How does an antibody grip a surface that is crowded with carboxylates, yet also carries arginines and exposed hydrophobic side chains? That is the problem posed by this mostly helical site on an acyl carrier protein from Chloroflexota. The structures and binding outcomes here all come from computation, and none has been measured.

Target sequence: MSTLDELKKILARVSRHSEQDIAPETALKDLKIDSLHWVQIIVAVESTFDIEIDIDRMREFVTVGDFLNHIDELVGALDDT

Starting antibody Fv: VH: EVQLVQSGAEVKKPGESLKISCKGSGYNFRVHSIGWVRQMPGKGLEWMGIIYPVDSVIRYSPSFQGQVTISADKSITTAYLQWSSLKASDTAMYYCARLLLSRGKMYWGQGTLVTVSS VL: DIVMTQTPLSSPVTLGQPASISCRSSQSLLSFVGKYELSWLQQRPGQPPRLLIYDASNRASGVPDRFSGSGAGTDFTLKISRVEAEDVGVYYCMQRVQEPYTFGGGTKVEIK

Computed backbone of the complex, before any changes:
Amino acid sequence: MSTLDELKKILARVSRHSEQDIAPETALKDLKIDSLHWVQIIVAVESTFDIEIDIDRMREFVTVGDFLNHIDELVGALDDT
Amino acid sequence: EVQLVQSGAEVKKPGESLKISCKGSGYNFRVHSIGWVRQMPGKGLEWMGIIYPVDSVIRYSPSFQGQVTISADKSITTAYLQWSSLKASDTAMYYCARLLLSRGKMYWGQGTLVTVSS
Amino acid sequence: DIVMTQTPLSSPVTLGQPASISCRSSQSLLSFVGKYELSWLQQRPGQPPRLLIYDASNRASGVPDRFSGSGAGTDFTLKISRVEAEDVGVYYCMQRVQEPYTFGGGTKVEIK
Repeated sequence: MSTLDELKKILARVSRHSEQDIAPETALKDLKIDSLHWVQIIVAVESTFDIEIDIDRMREFVTVGDFLNHIDELVGALDDT
Repeated sequence: EVQLVQSGAEVKKPGESLKISCKGSGYNFRVHSIGWVRQMPGKGLEWMGIIYPVDSVIRYSPSFQGQVTISADKSITTAYLQWSSLKASDTAMYYCARLLLSRGKMYWGQGTLVTVSS
Repeated sequence: DIVMTQTPLSSPVTLGQPASISCRSSQSLLSFVGKYELSWLQQRPGQPPRLLIYDASNRASGVPDRFSGSGAGTDFTLKISRVEAEDVGVYYCMQRVQEPYTFGGGTKVEIK
């Protein structure tokens, strides 16, 4: 399963969108995620990928692709240990 | 256990260069930020800046932009704070810190005292 | 930059009596995850700071329950219900809602 496939599952489940409607160019604001859903998304992402996300870095994200790229960077850094 | 071990105290003259270090151990250095904090004698804490080793992003407080250089060497799990030309006003205690505030944790180095005098 | 204003600058307290420290920010510390990104740090004489309170009201591990944090928006309070001798030191609030992170000016707690 790719990082994108897993992230789309999490976003779709929590935001109640179809996975088909979520792409890297999708704006995160268009998923209409409230603060509770953000907590659920962050917990799910951290658990799925075994990473820690700095909320300060997430404030910079505009698209799903921004989120994906950051997850990939963290996962890649763990593998390089 | 997580440890941040800083280089020893420095006594320098104005105009000299200096690079102090903060070695992290007991965790994956590459995926966690390291911040630097200044404390002038008898004064409060000042955030200087932070480095994110995973993508080498560095953020400085405006007061310190252009005054110091923050860097890291991932291969030896060490962060650095560097001056090209010290001033007497740089006399202070310098701390490195690992911020995990969303997890309710914070780790501090023991501090490096830098004294700059004629 | 977010300006953090602490009051009082000095808080001399009789042993066993409460202490209260105020921290006000120049803008809301509410994050997009619905938490206030406000921490309280304690610095005992000659030591590095240590974390007492995170997310405005959560005690860090190993912190005695006489320490409590409260507040919302731009107005936050640290309370020590019964000051003990080991509580002598300087207390700082710190925001992490946006970079650069900033600290309050500090409050010195001392026994009178």

Numbering runs sequentially along each chain. Antibody residues are marked heavy or light. Each mutant is built on and compared with the reference, the best design so far, which at first is the starting Fv.

## Mutant 1

Problem: What follows from heavy R30W/R98L, which removes arginines from CDR-H1 and CDR-H3?

Solution: The calculation strongly disfavors it. In the reference, heavy Arg30 only grazes target Ala77 and Asp80, and heavy Arg98 grazes target Glu52. The mutant cannot be placed reliably. Losing positive charge near an acidic surface may hurt, but such faint contacts explain little.

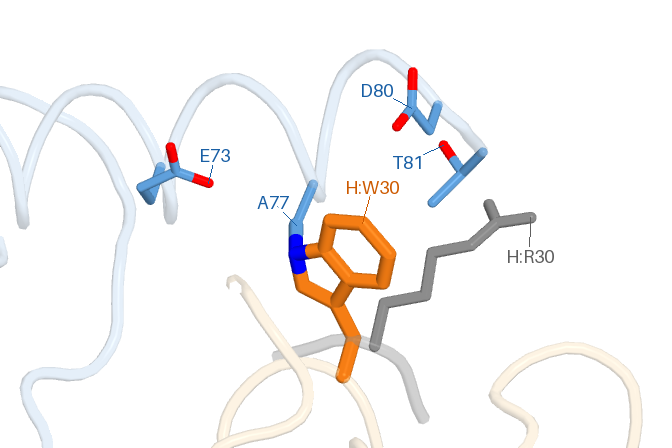
Heavy R30W is shown with the old side chain gray, the new one orange, and target Glu73, Ala77, Asp80 and Thr81 blue. These views use one predicted model apiece and draw its polar contacts as dashes; the text counts only contacts that most of the models share.

## Mutant 2

Problem: Does exchanging one cation for another in CDR-H3, heavy R103K, matter?

Solution: Yes, predicted binding is improved. Heavy Arg103 forms salt bridges with target Glu46 and Glu52 and rests against the latter, whereas lysine pairs only with Glu46. The slimmer cation may fit better, though the contacts do not show why. This mutant becomes the reference.

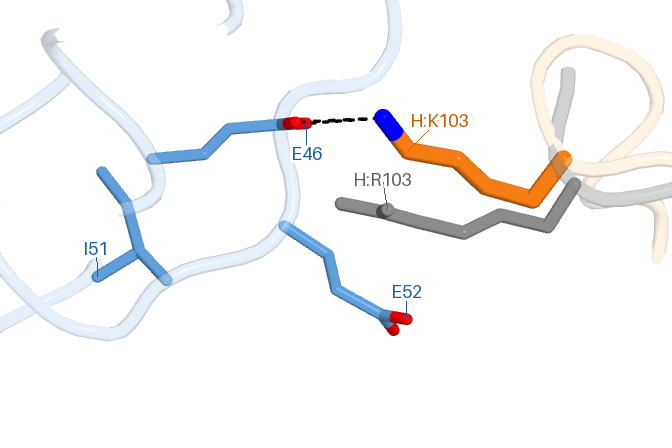
Heavy R103K appears with target Glu46, Ile51 and Glu52.

## Mutant 3

Problem: How does heavy N28S/light R96L, in CDR-H1 and CDR-L3, fare?

Solution: Predicted binding is greatly reduced. Heavy Asn28 lies against target Leu78 in the reference, and light Arg96 forms salt bridges with target Asp54 and Asp56. No dependable complex emerges for the mutant. Leucine offers those carboxylates no polar partner, a plausible cause, although either replacement could contribute.

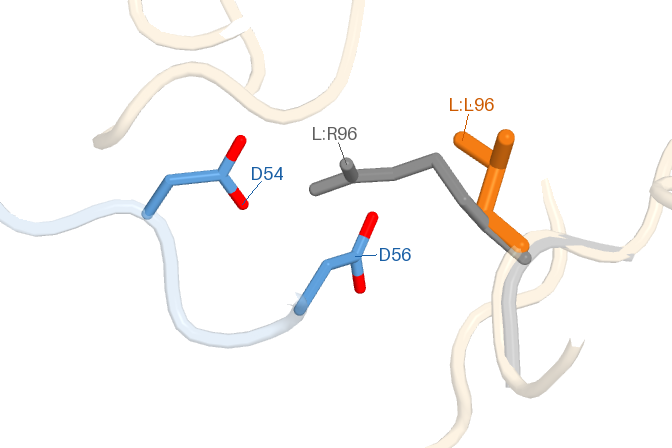
Light R96L is laid onto the reference pose beside target Asp54 and Asp56.

## Mutant 4

Problem: What happens with light V33Q/Y101R, in CDR-L1 and CDR-L3?

Solution: The pair is heavily disfavored by the calculation. Light Val33 skims a largely hydrophobic target patch including Trp38, Val39, Ile42 and Ile55, while light Tyr101 hydrogen-bonds to target Asp56. Polar glutamine may suit that patch poorly, but the mutant's placement is uncertain and the two effects cannot be separated.

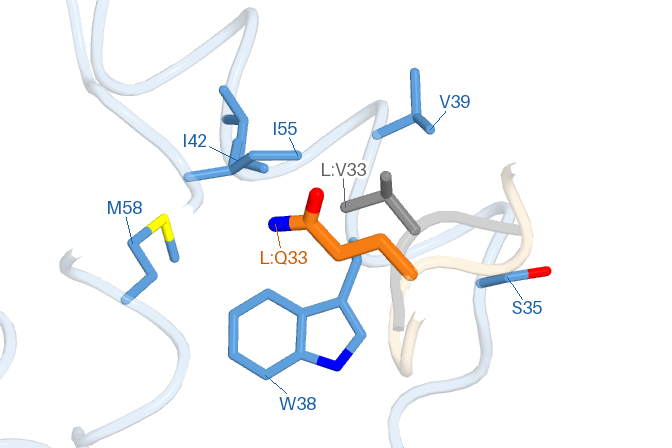
Light V33Q is overlaid on the reference pose near target Trp38, Val39, Ile42 and Ile55.

## Mutant 5

Problem: What do adjacent leucines in CDR-L1, light F32L/V33L, do?

Solution: They sharply reduce predicted binding. Light Phe32 nestles against target Trp38, Ile55 and Met58, with light Val33 at the edge of the same patch. The mutant yields no trustworthy pose. Since both positions remain nonpolar, shape appears to matter beyond hydrophobicity.

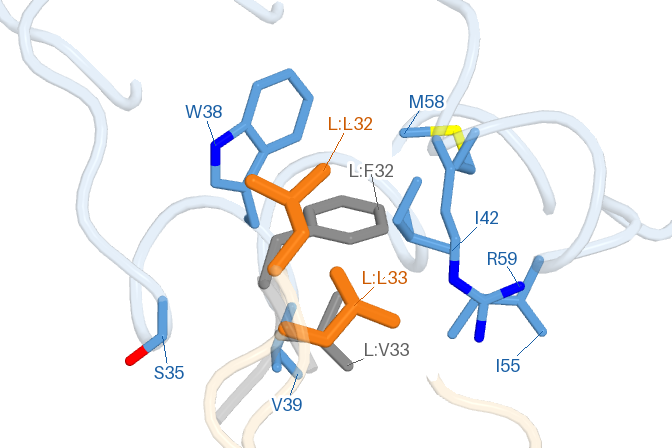
Light F32L/V33L is drawn with target residues including Trp38, Ile42, Ile55 and Met58.

## Mutant 6

Problem: What is the effect of heavy R59K/light R96H, in CDR-H2 and CDR-L3?

Solution: The calculation favors it. Heavy Lys59 keeps the salt bridge to target Glu60 without the arginine's close approach to target Arg57, a like charge. Light His96 trades salt bridges with target Asp54 and Asp56 for a hydrogen bond to Asp56 and a backbone hydrogen bond with target Arg59.

Elsewhere, heavy Ser102 meets target Ile55, and light Glu99 moves near the similarly charged target Glu60. Relief of repulsion at Arg57 or the new hydrogen bonds could explain the gain. Both replacements pass into the reference.

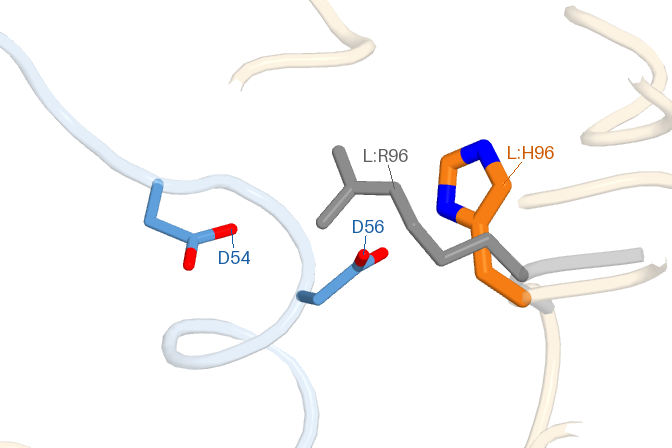
Light R96H is shown beside target Asp54 and Asp56.

## Mutant 7

Problem: How does light V33I/Q98E, in CDR-L1 and CDR-L3, compare?

Solution: Predicted binding is essentially unchanged. Light Ile33 sits against target Ile55, which valine only brushes, and light residue 98 scarcely reaches target Arg59 in either form. Heavy Asn28 meanwhile loses contact with target Leu78, perhaps offsetting the added packing. The reference stands.

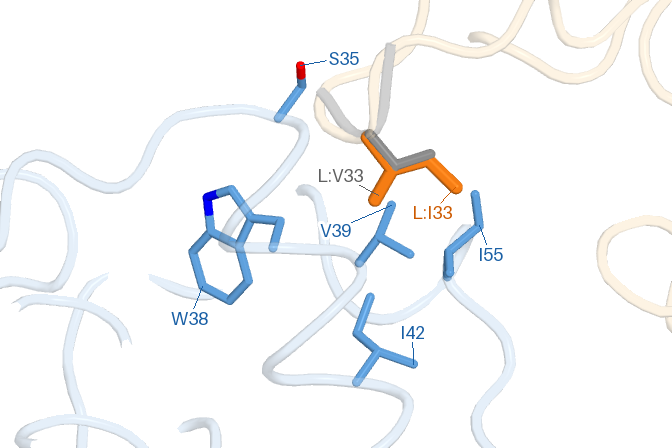
Light V33I appears with target Ser35, Trp38, Val39, Ile42 and Ile55.

## Mutant 8

Problem: What comes of heavy D55I/R98H, in CDR-H2 and CDR-H3?

Solution: Predicted binding falls steeply. In the reference, heavy Asp55 forms a salt bridge with target Arg57 while lying against target Glu73, a like charge. Heavy Arg98 has only a glancing contact with target Glu52. Loss of the salt bridge is a reasonable suspect, but the mutant has no reliable structure to inspect.

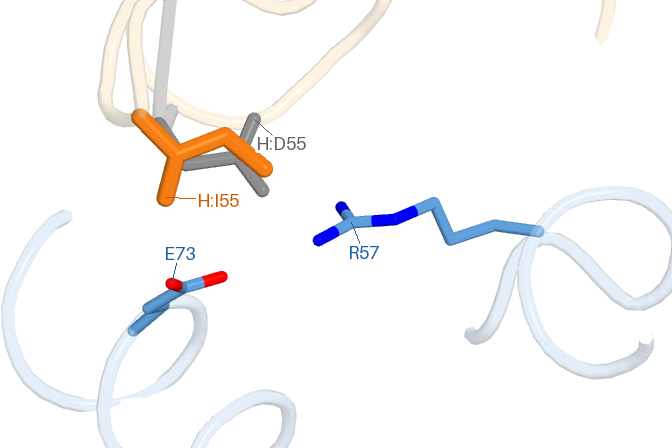
Heavy D55I is drawn with target Arg57 and Glu73.

## Mutant 9

Problem: What does light F32L do on its own?

Solution: It is disfavored by the calculation. The phenylalanine contacts target Trp38, Ile55, Met58 and Arg59, whereas leucine retains only Trp38 and Met58. The smaller, branched side chain apparently cannot span the patch as the flat ring does.

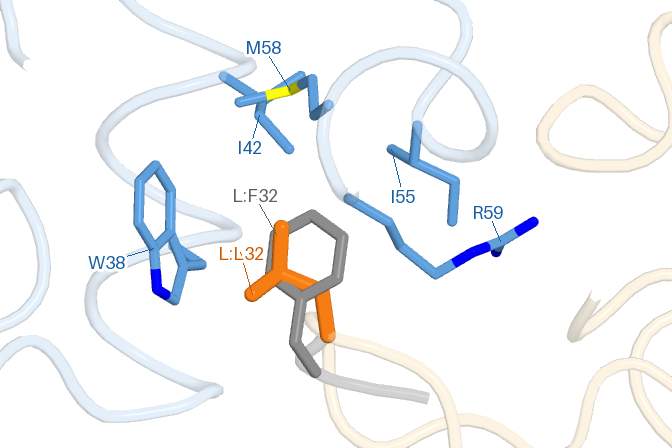
Light F32L is shown with target Trp38, Ile42, Ile55, Met58 and Arg59.

## Mutant 10

Problem: How does heavy R30W/light F32M, in CDR-H1 and CDR-L1, perform?

Solution: Predicted binding is much reduced. Heavy Arg30 forms a salt bridge with target Asp80 in this reference, and tryptophan instead leans on target Ala77 and Thr81. Light Met32, like leucine, holds target Trp38 and Met58 but loses Ile55 and Arg59. Heavy Asn28 and Val31 also part from target Leu78. Losses on both chains probably add up.

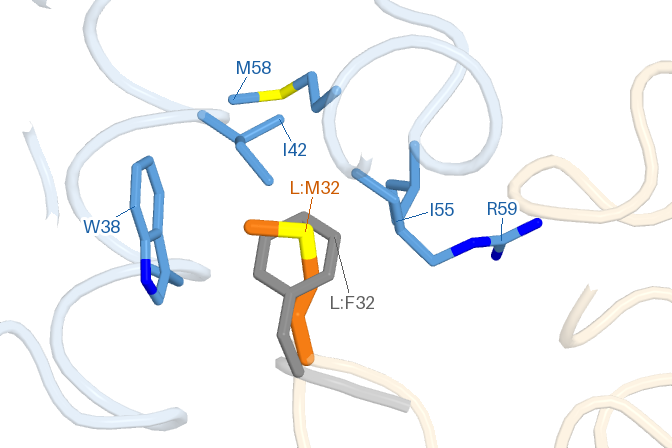
Light F32M appears with target Trp38, Ile42, Ile55, Met58 and Arg59.

## Mutant 11

Problem: What results from smaller residues in CDR-H2 and CDR-H3, heavy Y52S/L100G?

Solution: This mutant is strongly disfavored by the calculation. Heavy Tyr52 rests against target Arg57, and heavy Leu100 just reaches target Glu52. The mutant's binding mode is unresolved. Serine removes the ring's packing surface and glycine may loosen the loop, so either could be responsible.

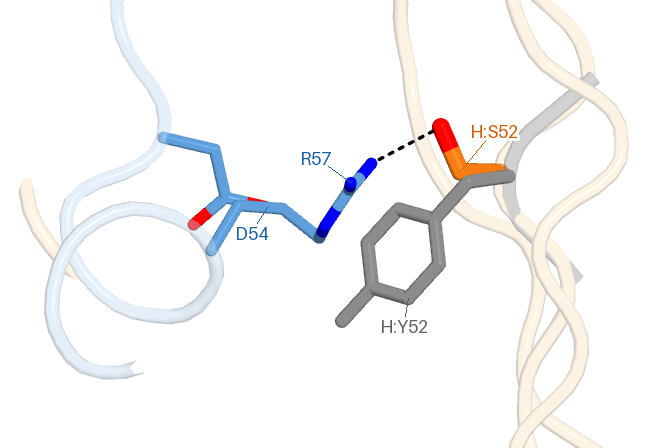
Heavy Y52S is drawn beside target Asp54 and Arg57.

## Mutant 12

Problem: What do histidines in CDR-H1 and CDR-H3, heavy R30H/L100H, bring?

Solution: They bring a large drop in predicted binding. Heavy His30 touches target Ala77 but lacks the arginine's salt bridge to target Asp80. Heavy His100 packs against and hydrogen-bonds to target Glu52, which leucine hardly meets. The lost bridge may outweigh that gain, consistent with mutant 10, though heavy position 30 is not changed alone in either.

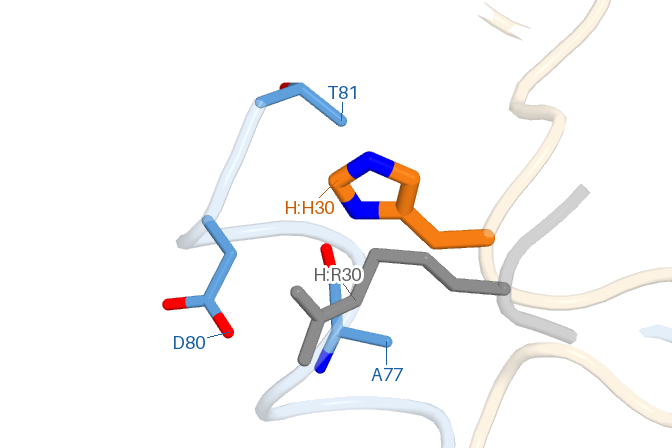
Heavy R30H is shown with target Ala77, Asp80 and Thr81.

## Mutant 13

Problem: What happens with the single CDR-H2 replacement heavy D55T?

Solution: The calculation disfavors it by a wide margin. Neutral threonine removes the like charge beside target Glu73 but cannot form a salt bridge with target Arg57, and no credible pose remains. With the replacement isolated, pairing with Arg57 seems worth much more than the repulsion costs.

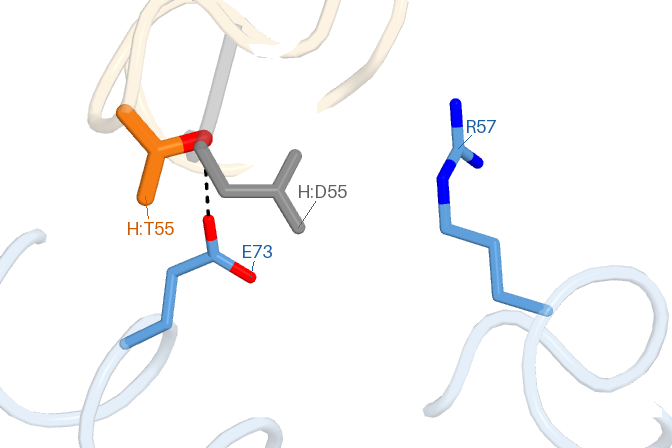
Heavy D55T appears beside target Arg57 and Glu73.

## Mutant 14

Problem: How does heavy H32Y/K105R, in CDR-H1 and CDR-H3, fare?

Solution: Predicted binding improves. Heavy Tyr32 preserves the histidine's hydrogen bond to target Glu52, and heavy Arg105 adds a salt bridge to that carboxylate, where lysine has no steady target contact.

Heavy Asn28 gains a hydrogen bond to the backbone of target Ala77, heavy Arg30 settles against Ala77, and heavy Leu100 meets target Asp54. Light Tyr101 loses its hydrogen bond to target Asp56. The new bridge is a plausible cause, but neither replacement is tested alone. Both enter the reference.

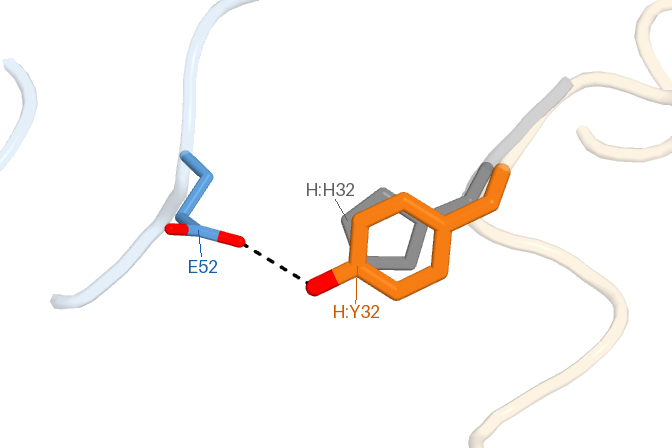
Heavy H32Y is drawn with target Glu52.

## Mutant 15

Problem: What does an amide in place of a CDR-H2 ring, heavy Y52Q, do?

Solution: It reduces predicted binding. Glutamine still lies against target Arg57 and adds a hydrogen bond to it, while heavy Ser102 gains one to target Asp54. However, heavy Val31 loses target Leu78 and light Phe32 loses target Arg59. The tyrosine may help seat the wider interface.

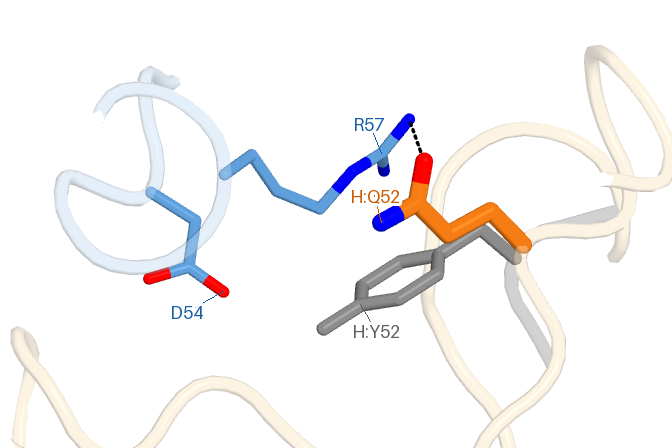
Heavy Y52Q is shown with target Asp54 and Arg57.

## Mutant 16

Problem: What follows from larger side chains in CDR-H2 and CDR-L1, heavy D55Y/light F32W?

Solution: Predicted binding is far lower. Tyrosine cannot reproduce the salt bridge from heavy Asp55 to target Arg57, and tryptophan enlarges the ring facing target Trp38, Ile55, Met58 and Arg59. The complex cannot be modelled with confidence. Losing the aspartate may suffice, as in mutant 13, so little can be concluded about tryptophan.

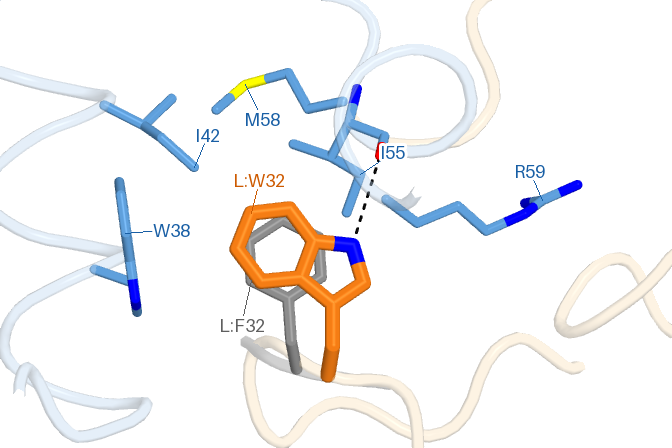
Light F32W appears with target Trp38, Ile42, Ile55, Met58 and Arg59.

## What the target wants

The best design is mutant 14, which carries heavy H32Y/R59K/R103K/K105R and light R96H. The calculation strongly favors it over the start and models its interface confidently.

Final sequence: VH: EVQLVQSGAEVKKPGESLKISCKGSGYNFRVYSIGWVRQMPGKGLEWMGIIYPVDSVIKYSPSFQGQVTISADKSITTAYLQWSSLKASDTAMYYCARLLLSKGRMYWGQGTLVTVSS VL: DIVMTQTPLSSPVTLGQPASISCRSSQSLLSFVGKYELSWLQQRPGQPPRLLIYDASNRASGVPDRFSGSGAGTDFTLKISRVEAEDVGVYYCMQHVQEPYTFGGGTKVEIK

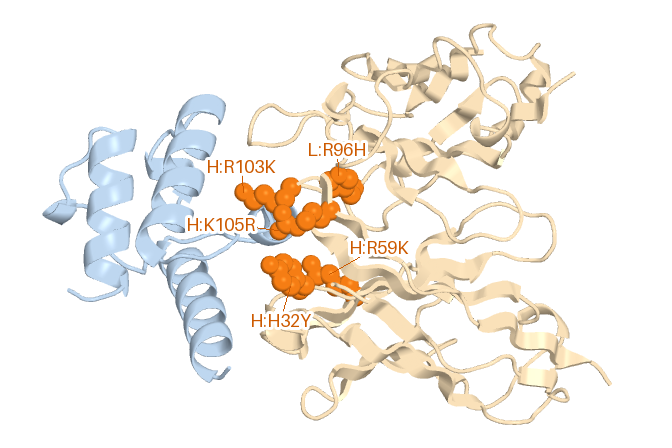
The whole final complex is shown with the target pale blue, the antibody pale orange, and side chains that differ from the start as orange spheres.

The predictions favor cations matched to individual target carboxylates: heavy Lys103 for Glu46, heavy Arg105 for Glu52, heavy Lys59 for Glu60 and heavy Arg30 for Asp80. Hydrogen-bonding rings complete this network, with heavy Tyr32 at target Glu52 and light His96 at target Asp56. Of these choices, only heavy Lys103 is tested alone.

Acidic as the site is, the predictions also call for a carboxylate at heavy 55 and tyrosine at heavy 52, both facing target Arg57. They prefer phenylalanine at light 32 across target Trp38, Ile55 and Met58, while small hydrophobic heavy Val31 and Val54 cover target Leu74.

The calculations argue against neutralizing heavy Asp55, trading the rings at heavy 52 or light 32 for smaller side chains and, less certainly, removing heavy Arg30 or Arg98. An added hydrogen bond need not improve predicted binding when packing or a salt bridge is lost elsewhere.